# Mutating a minibinder against a Terrybacteria nucleotidase

Our target was a nucleotidase from Candidatus Terrybacteria, possibly a single domain of it.

Target sequence: MQNSRILGLDLDGTLADHTFAKIAIARELGYTLSPPQTASAILRHIMQPEHYRTLQKRLYHDFAPHSPKTVGAEEALDELRVRGWDFLVISRRGGEDSQDLARQWVVQEYAGMIPSEQVFFVEEDAAKNTVAKEHGVLGYVDDQQEVLNYLASVKYRLLFDPFENFLTKTPPHIFLMHAWRELPQLLAPFE

Starting binder: SQIELYEMLDELVQNATIEEVRALVKQAGEDGDPKLHRYLKNALFFVKKRDRRENGLDDSGLDDN

Folding the sequences together gives this model.
Amino acid sequence: MQNSRILGLDLDGTLADHTFAKIAIARELGYTLSPPQTASAILRHIMQPEHYRTLQKRLYHDFAPHSPKTVGAEEALDELRVRGWDFLVISRRGGEDSQDLARQWVVQEYAGMIPSEQVFFVEEDAAKNTVAKEHGVLGYVDDQQEVLNYLASVKYRLLFDPFENFLTKTPPHIFLMHAWRELPQLLAPFE
Amino acid sequence: SQIELYEMLDELVQNATIEEVRALVKQAGEDGDPKLHRYLKNALFFVKKRDRRENGLDDSGLDDN
């Protein structure tokens, strides 16, 4: 990439809306979730660890290929693309089969904006910073603050919080984003 | 609202037949509502999977739309 405006993107819960799938799978496991409770930072503390592992396995192998794009994401990325931004995905999905499904989903759903060679998988959240640094990532969007804390090389870290679960913005380098439509304006001062 | 959409989809997966959800998918497409159309297709996948389990069919391989 010969572009200084590079946005890194988490996949699951950020580009892909798994809210309904999580509600449905969790019900089969004996949990009744509200939509805000499906956020990964909350859900992993609601469910017993064994059930959470089962939910993740079912989600990533059986149901994630059927999840829609997150509302407003395509529109926000298209606006940014017109303004000279480029995009790459950094995802922690494990397992070659799950990674293949994820790559296919991104290419299909965000056609023309995110080619398959710009989709990266890491084994641990901390490795996201290595990828981001290597590619000169200027901004990064994720739905988990714990993940954003690892991205020390990234100047503009954005926490996607569509259900407004997180009341405070504490590190000065992390910006709350309640809807994708906010992102182009949030990035404008930094262009 | 988006929360109301998720709640409607959850009700459909619990209570609707495949044919009822197919009709909603078709209507959303005819109405030119691509967001609703896509979310209803997601729900249709779950309703089909529930139906296959209830009828004793293998639910591992027939999930394309």
């Amino acid at each position: 990439m010969q572009n200084s405006r590079i946005l890194g993107l988490d996949l699951d819960g950020t580009l892909a809306d798994h809210t309904f799938a999580k509600i449905a799978i969790a019900r089969e496991l004996g949990y009744t979730l509200s939509p805000p409770q499906t956020a990964s930072a909350i859900l992993r503390h609601i469910m017993q660890p064994e059930h959470y592992r089962t939910l993740q396995k079912r989600l990533y192998h059986d149901f994630a290929p059927h999840s829609p794009k997150t509302v407003g994401a395509e529109e926000a990325l298209d606006e940014l693309r017109v303004r000279g931004w480029d995009f790459l995905v950094i995802s922690r999905r494990g397992g070659e089969d799950s990674q293949d499904l994820a790559r296919q989903w991104v290419v299909q759903e965000y056609a023309g904006m995110i080619p398959s060679e710009q989709v990266f998988f890491v084994e641990e959240d901390a490795a996201k910073n290595t990828v981001a640094k290597e590619h000169g990532v200027l901004g990064y969007v994720d739905d988990q603050q714990e993940v954003l804390n690892y991205l020390a090389s990234v100047k503009y870290r954005l926490l996607f919080d569509p259900f407004e679960n997180f009341l405070t913005k504490t590190p000065p380098h992390i910006f709350l984003m309640h809807a994708w439509r906010e992102l182009p304006q949030l990035l404008a001062p930094f262009e | 609202s988006q929360i109301e959409l998720y709640e409607m989809l959850d009700e459909l997966v619990q209570n609707a037949t495949i044919e009822e959800v197919r009709a909603l998918v078709k209507q959303a497409g005819e109405d030119g509502d691509p967001k609703l159309h896509r979310y209803l297709k997601n729900a249709l996948f779950f309703v089909k999977k529930r139906d296959r389990r209830e009828n004793g069919l293998d639910d591992s391989g027939l999930d394309d739309n």

Every structure and binding outcome here was computed, and none was measured.

## The surface around target F20

We began with a mutant combining L9A in the binder's first helix, F46M in its third and N65D at its tail. It was predicted to lose a great deal of affinity. Binder L9 and F46 had both rested against target F20, and their replacements still did, but M46 no longer reached target A24. Binder Y39 also stopped packing on target D17, while D65 found no steady partner. Thinner hydrophobic packing was a plausible cause, though we could not single out one mutation.

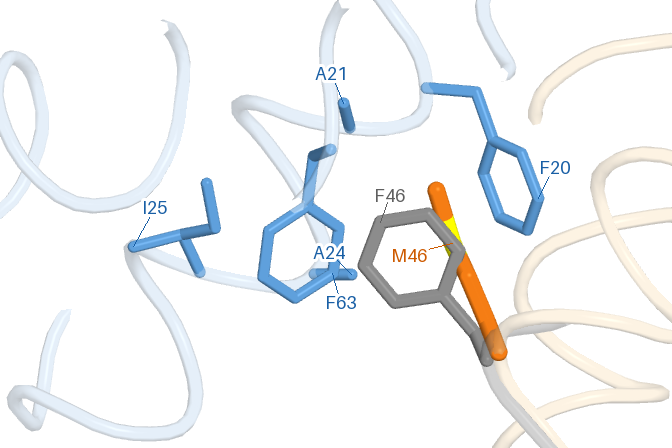
F46M beside target F20, A21, A24, I25 and F63, with the old side chain gray, the new one orange and the target's residues blue. Here and below, any dashes link polar atoms that lie close in one sampled model; a bond that most other predictions lack is treated as absent in the text.

Next came L9W, Q14E and F46R together, and the computed effect on binding was strongly unfavorable. The binder adopted a different pose. Its W9 and R46 left target F20 and hydrogen bonded to target T170, while E14 lost the contact that glutamine had made with target R27. Those new bonds apparently could not make up for the original site.

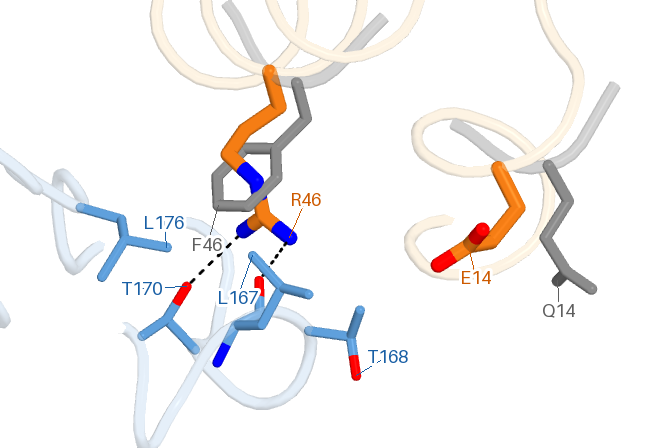
F46R and Q14E with target L167, T168, T170 and L176, the old binder laid onto the new pose.

## The target's loops and the rim at P35

Y39H, in the third helix, rendered the binder far less potent in the prediction. The tyrosine had hydrogen bonded to target D17 and lain against target D17, P68 and V71. With histidine, no reliable complex emerged. Histidine can donate a hydrogen bond too, but it may have been too short to span these loops.

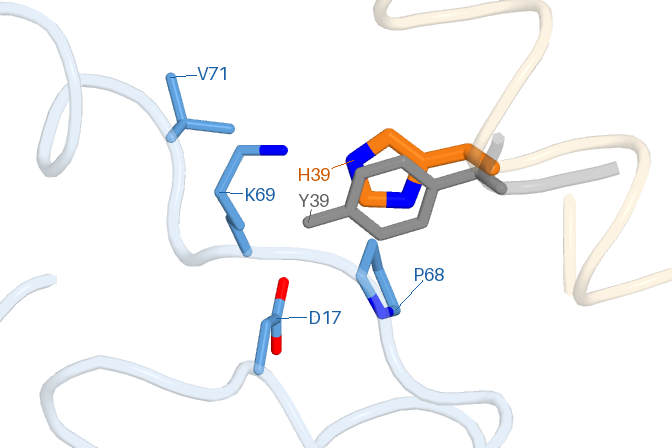
Y39H with target D17, P68, K69 and V71.

E7Y, in the first helix, left predicted binding about unchanged. The glutamate had had no stable partner, and the tyrosine settled against target P35. Aromatic rings often pair well with proline, yet this extra contact brought no clear benefit, so the starting design remained the incumbent.

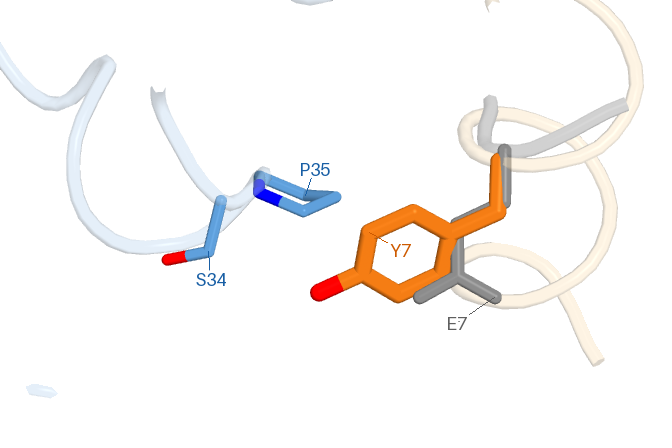
E7Y near target S34 and P35.

## The third helix against target F63 and F20

When the binder underwent F45Y, its complex was predicted to form more readily. The ring kept its place against target F63 and H66, and the added hydroxyl hydrogen bonded to the backbone of target D62. Binder N42 also came into contact with target F20. Adding a polar bond while preserving the packing probably helped, and this mutant became the incumbent.

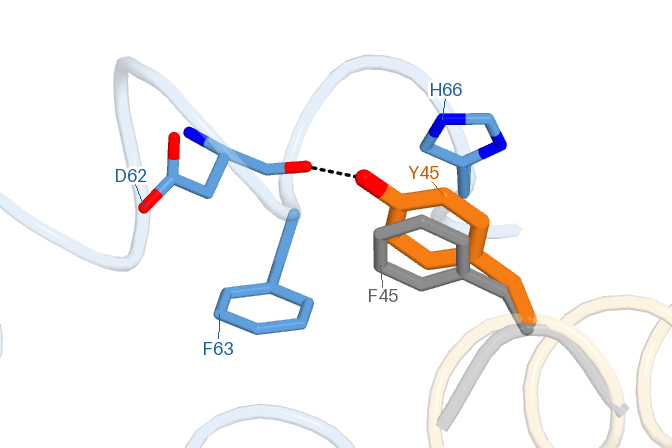
F45Y with target D62, F63 and H66.

The N42K mutant was expected to bind far less tightly than that incumbent. The asparagine had touched target F20 and P68. Lysine kept F20, traded P68 for H66 and hydrogen bonded to the backbone of target F63. Although a salt bridge appeared between binder K49 and target E28, binder K35 and Y39 both lost target V71, and Y39 no longer packed on target D17. The longer side chain may have unsettled the fit along the loops.

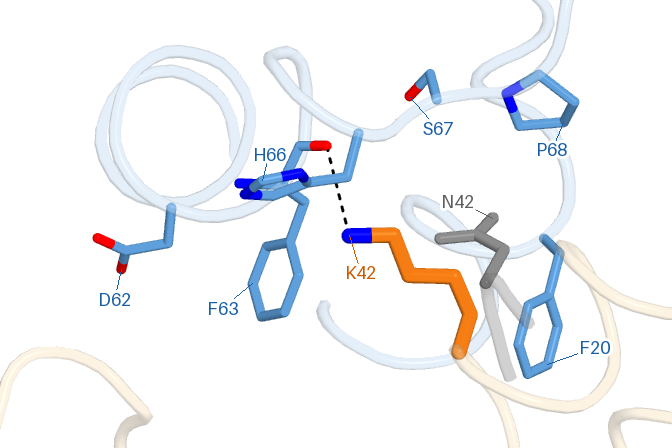
N42K among target F20, D62, F63, H66, S67 and P68.

The F46Y mutant was predicted to lose much of its affinity, and its placement became uncertain. In the incumbent, binder F46 nestled among target F20, A21, A24, I25 and F63. Notice that this was the same substitution that had helped next door. Here the surroundings were nonpolar, and the hydroxyl probably lacked either room or a partner.

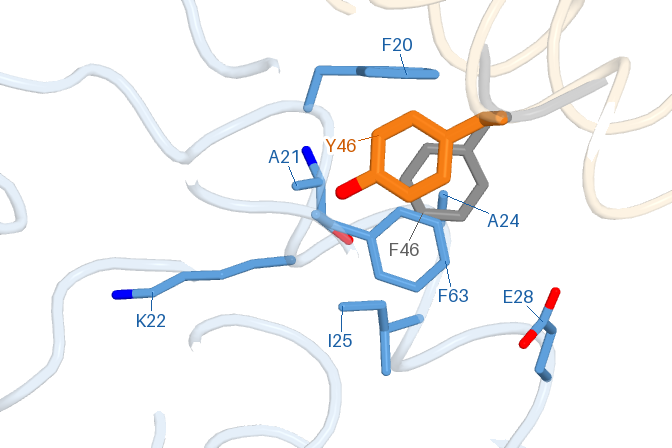
F46Y laid onto the earlier design's pose, with target F20, A21, K22, A24, I25, E28 and F63.

For A43W, the modelled effect was again very unfavorable. The binder's small alanine had sat directly against target F20, and with tryptophan there was no trustworthy pose. Most likely such a large ring could not fit in that space.

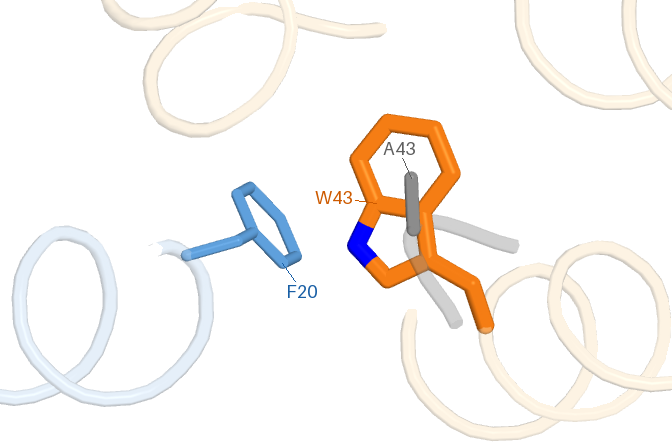
A43W laid onto the earlier design's pose, beside target F20.

## Both helices around target F20

L9R made the binder far less potent, according to the prediction. Leucine had given the first helix a nonpolar contact with target F20, whereas the arginine mutant could not be placed with confidence. We could infer that a long, charged side chain was a poor replacement for leucine's compact shape.

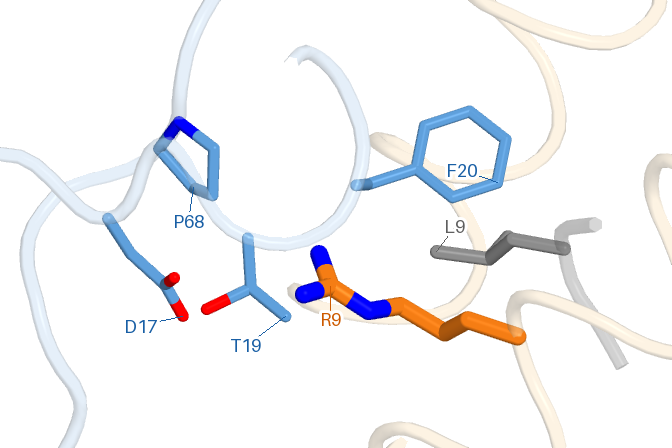
L9R with target D17, T19, F20 and P68.

F46R, this time alone, greatly weakened predicted binding and left no dependable pose. It exchanged the ring that had filled the patch between target F20 and F63 for a positive charge, which would be costly to bury there. So this mutation could do serious harm without its earlier companions.

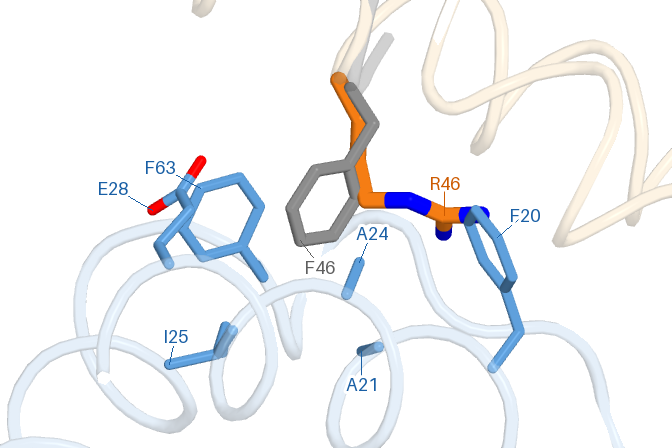
F46R laid onto the earlier design's pose, with target F20, A21, A24, I25, E28 and F63.

## Along target P68 and D17

With R38K in the binder's third helix, the complex was computed to form more readily. Arginine had packed on target P68, formed a salt bridge with target E109 and hydrogen bonded to the backbone of target H66 and S67. Lysine kept the packing and the salt bridge but dropped those backbone bonds, and binder Y39 lost target V71. The contacts did not explain the gain. The new incumbent carried F45Y and R38K.

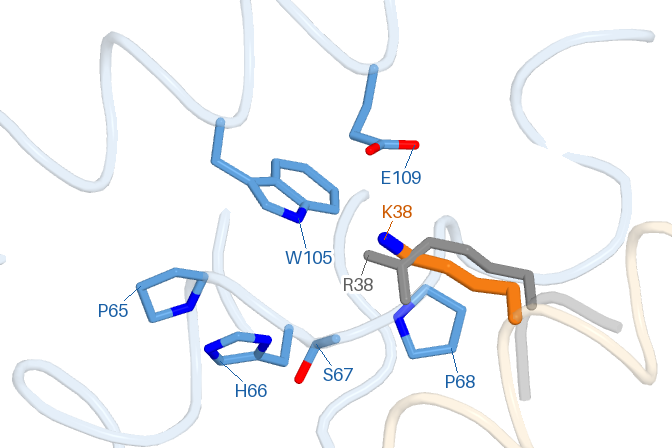
R38K with target P65, H66, S67, P68, W105 and E109.

Y39H was then tried on this background, and the mutant was expected to bind much less tightly than the incumbent. Once again the pose was unresolved. The tyrosine had by now been touching only target D17 and P68, which suggested that reaching those residues mattered more than reaching V71.

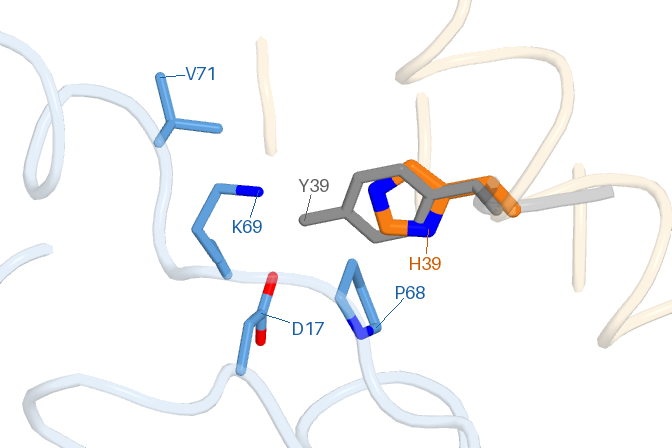
Y39H in the K38 background, with target D17, P68, K69 and V71.

## The first helix and the neighboring loops

The L9M mutant was predicted to suffer a large loss of affinity. Methionine still touched target F20, as leucine had, but binder N42 and A43 both lost contact with that ring. Being hydrophobic was evidently not enough. Leucine's branched shape may have helped both helices close around F20.

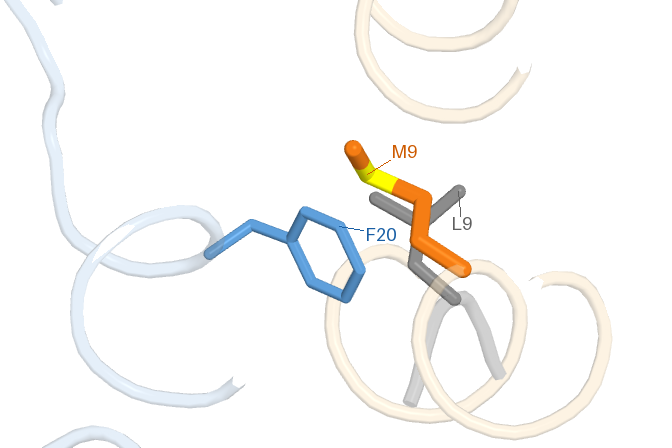
L9M beside target F20.

The combination of Y6L, L9N and N42Y had a strongly unfavorable predicted effect, with no credible pose. Binder Y6 had hydrogen bonded to target D17 and packed against target T19, P35 and F163, and leucine could offer neither hydroxyl nor ring. Meanwhile, binder position 9 turned polar and position 42 grew bulky, both beside target F20. Any of these could have been responsible.

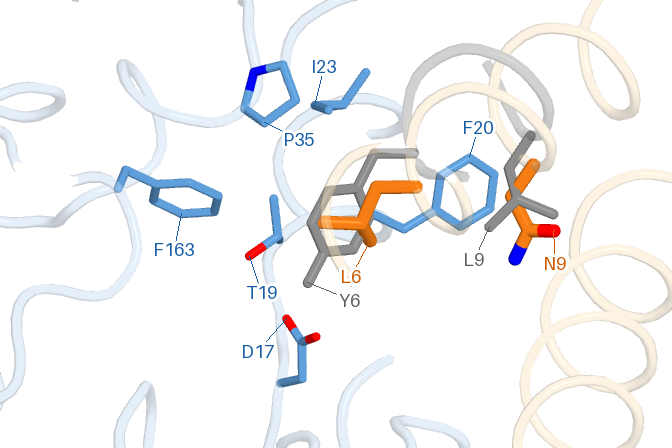
Y6L and L9N with target D17, T19, F20, I23, P35 and F163.

K35D rendered the binder neither clearly more nor less potent in the prediction. Lysine had leaned on target V71, while aspartate only grazed target P68 and K69. Elsewhere, the gains included a bond from binder N42 to the backbone of target H66, and the losses included binder Y45's bond to target D62. These shifts may have balanced out, and the incumbent kept its lysine.

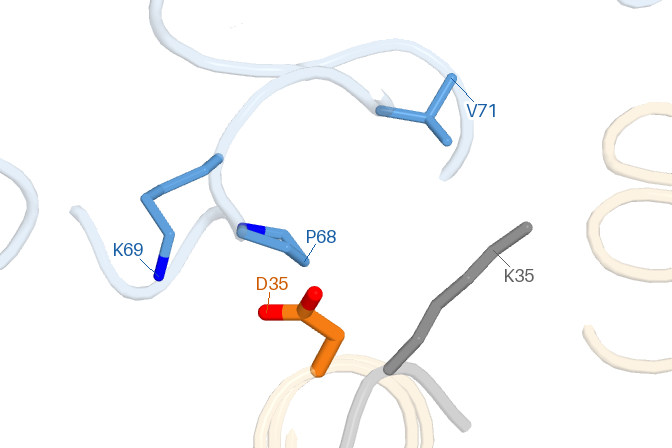
K35D near target P68, K69 and V71.

Y6W sharply weakened modelled binding, and no convincing arrangement was found. Tryptophan preserved aromatic character, but it was bulkier and carried its hydrogen bond donor in a different place. It probably could not reproduce tyrosine's bond to target D17 while fitting among target T19, P35 and F163.

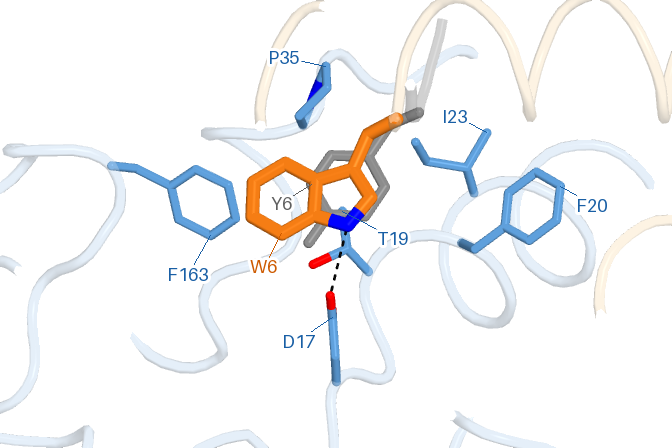
Y6W with target D17, T19, F20, I23, P35 and F163.

## The binder's tail and the ends of its helices

When the binder underwent K41R, A43V and D63W together, its complex was predicted to form more readily. Binder position 41 had no steady target contact before or after, and V43 packed on target F20 as alanine had. In the tail, where aspartate had had no lasting partner, W63 lay against target F63 and H66 and hydrogen bonded to the backbone of target D62.

Binder Y45 gave up its contacts with target D62 and H66, so the tryptophan partly took over its role. Binder Y6 and N42 also gained packing on target F20 and F63, respectively. The tail's new foothold was an appealing explanation, but no mutant isolated it. All three mutations passed into the incumbent.

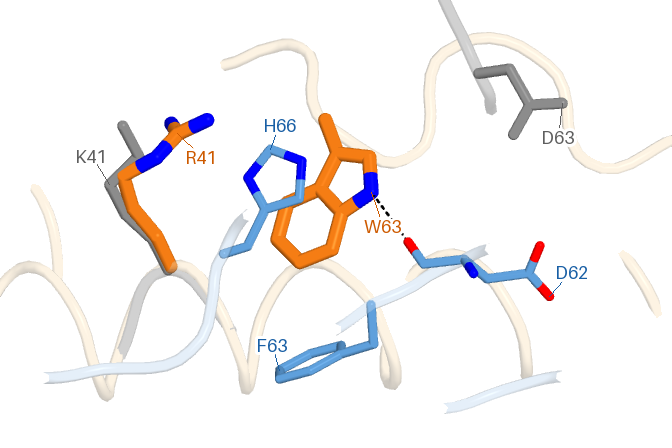
D63W and K41R with target D62, F63 and H66, the old binder laid onto the new pose.

The mutant carrying Q2F, Y6F and K49E was expected to bind far less tightly than the incumbent, and it had no well-defined pose. Binder Q2 had touched target V71. Y6F removed the hydroxyl that bonded to target D17, and K49E turned a salt bridge with target E28 into a likely repulsion, although it also removed a positive charge near target R58. We could not apportion the loss among the three.

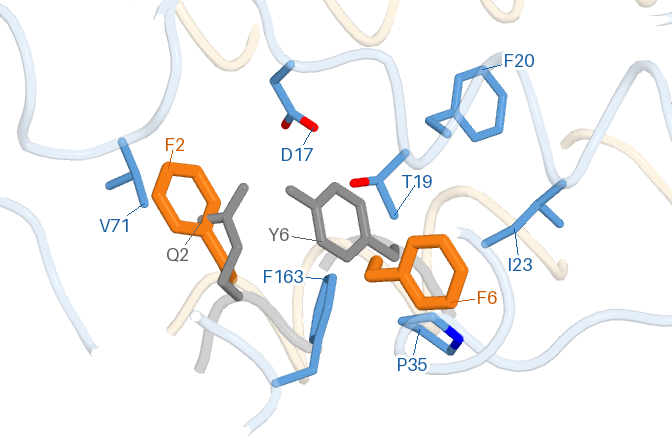
Y6F and Q2F laid onto the earlier design's pose, with target D17, T19, F20, I23, P35, V71 and F163.

## What this target wants from a binder

The best design overall carried R38K, K41R, A43V, F45Y and D63W. It was predicted to bind far better than the starting design, with a confidently modelled interface.

Final binder: SQIELYEMLDELVQNATIEEVRALVKQAGEDGDPKLHKYLRNVLYFVKKRDRRENGLDDSGLWDN

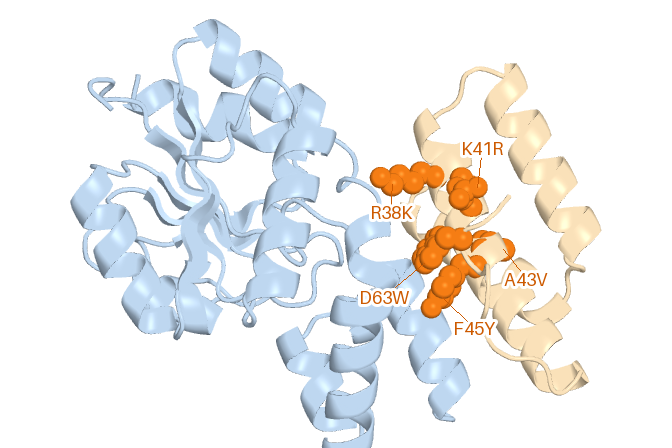
The whole final complex, with the target pale blue, the binder pale orange and the side chains that differ from the start as orange spheres.

Above all, the predictions favored a close, nonpolar fit around target F20. On the binder, that meant leucine at 9, phenylalanine at 46 and a small side chain, alanine or valine, at 43, with a compact asparagine alongside at 42. They also favored tyrosines at binder positions 6 and 39, both hydrogen bonded to target D17.

Toward target D62, F63 and H66, they favored aromatic side chains able to donate a hydrogen bond: tyrosine at binder 45 and, less certainly, tryptophan at 63. Lysine was preferred to arginine at binder 38, facing target E109. The best design also paired binder D10, K35 and K49 with target R27, E75 and E28, though the value of those salt bridges was not isolated. Binder positions 7 and 35 each tolerated the substitution tried.

What the predictions argued against was new charge or much added bulk beside target F20, and replacing either tyrosine at target D17. Even changes as mild as L9M and F46Y were predicted to be costly, so at the center of this interface the exact side chain seemed to matter more than its chemical class.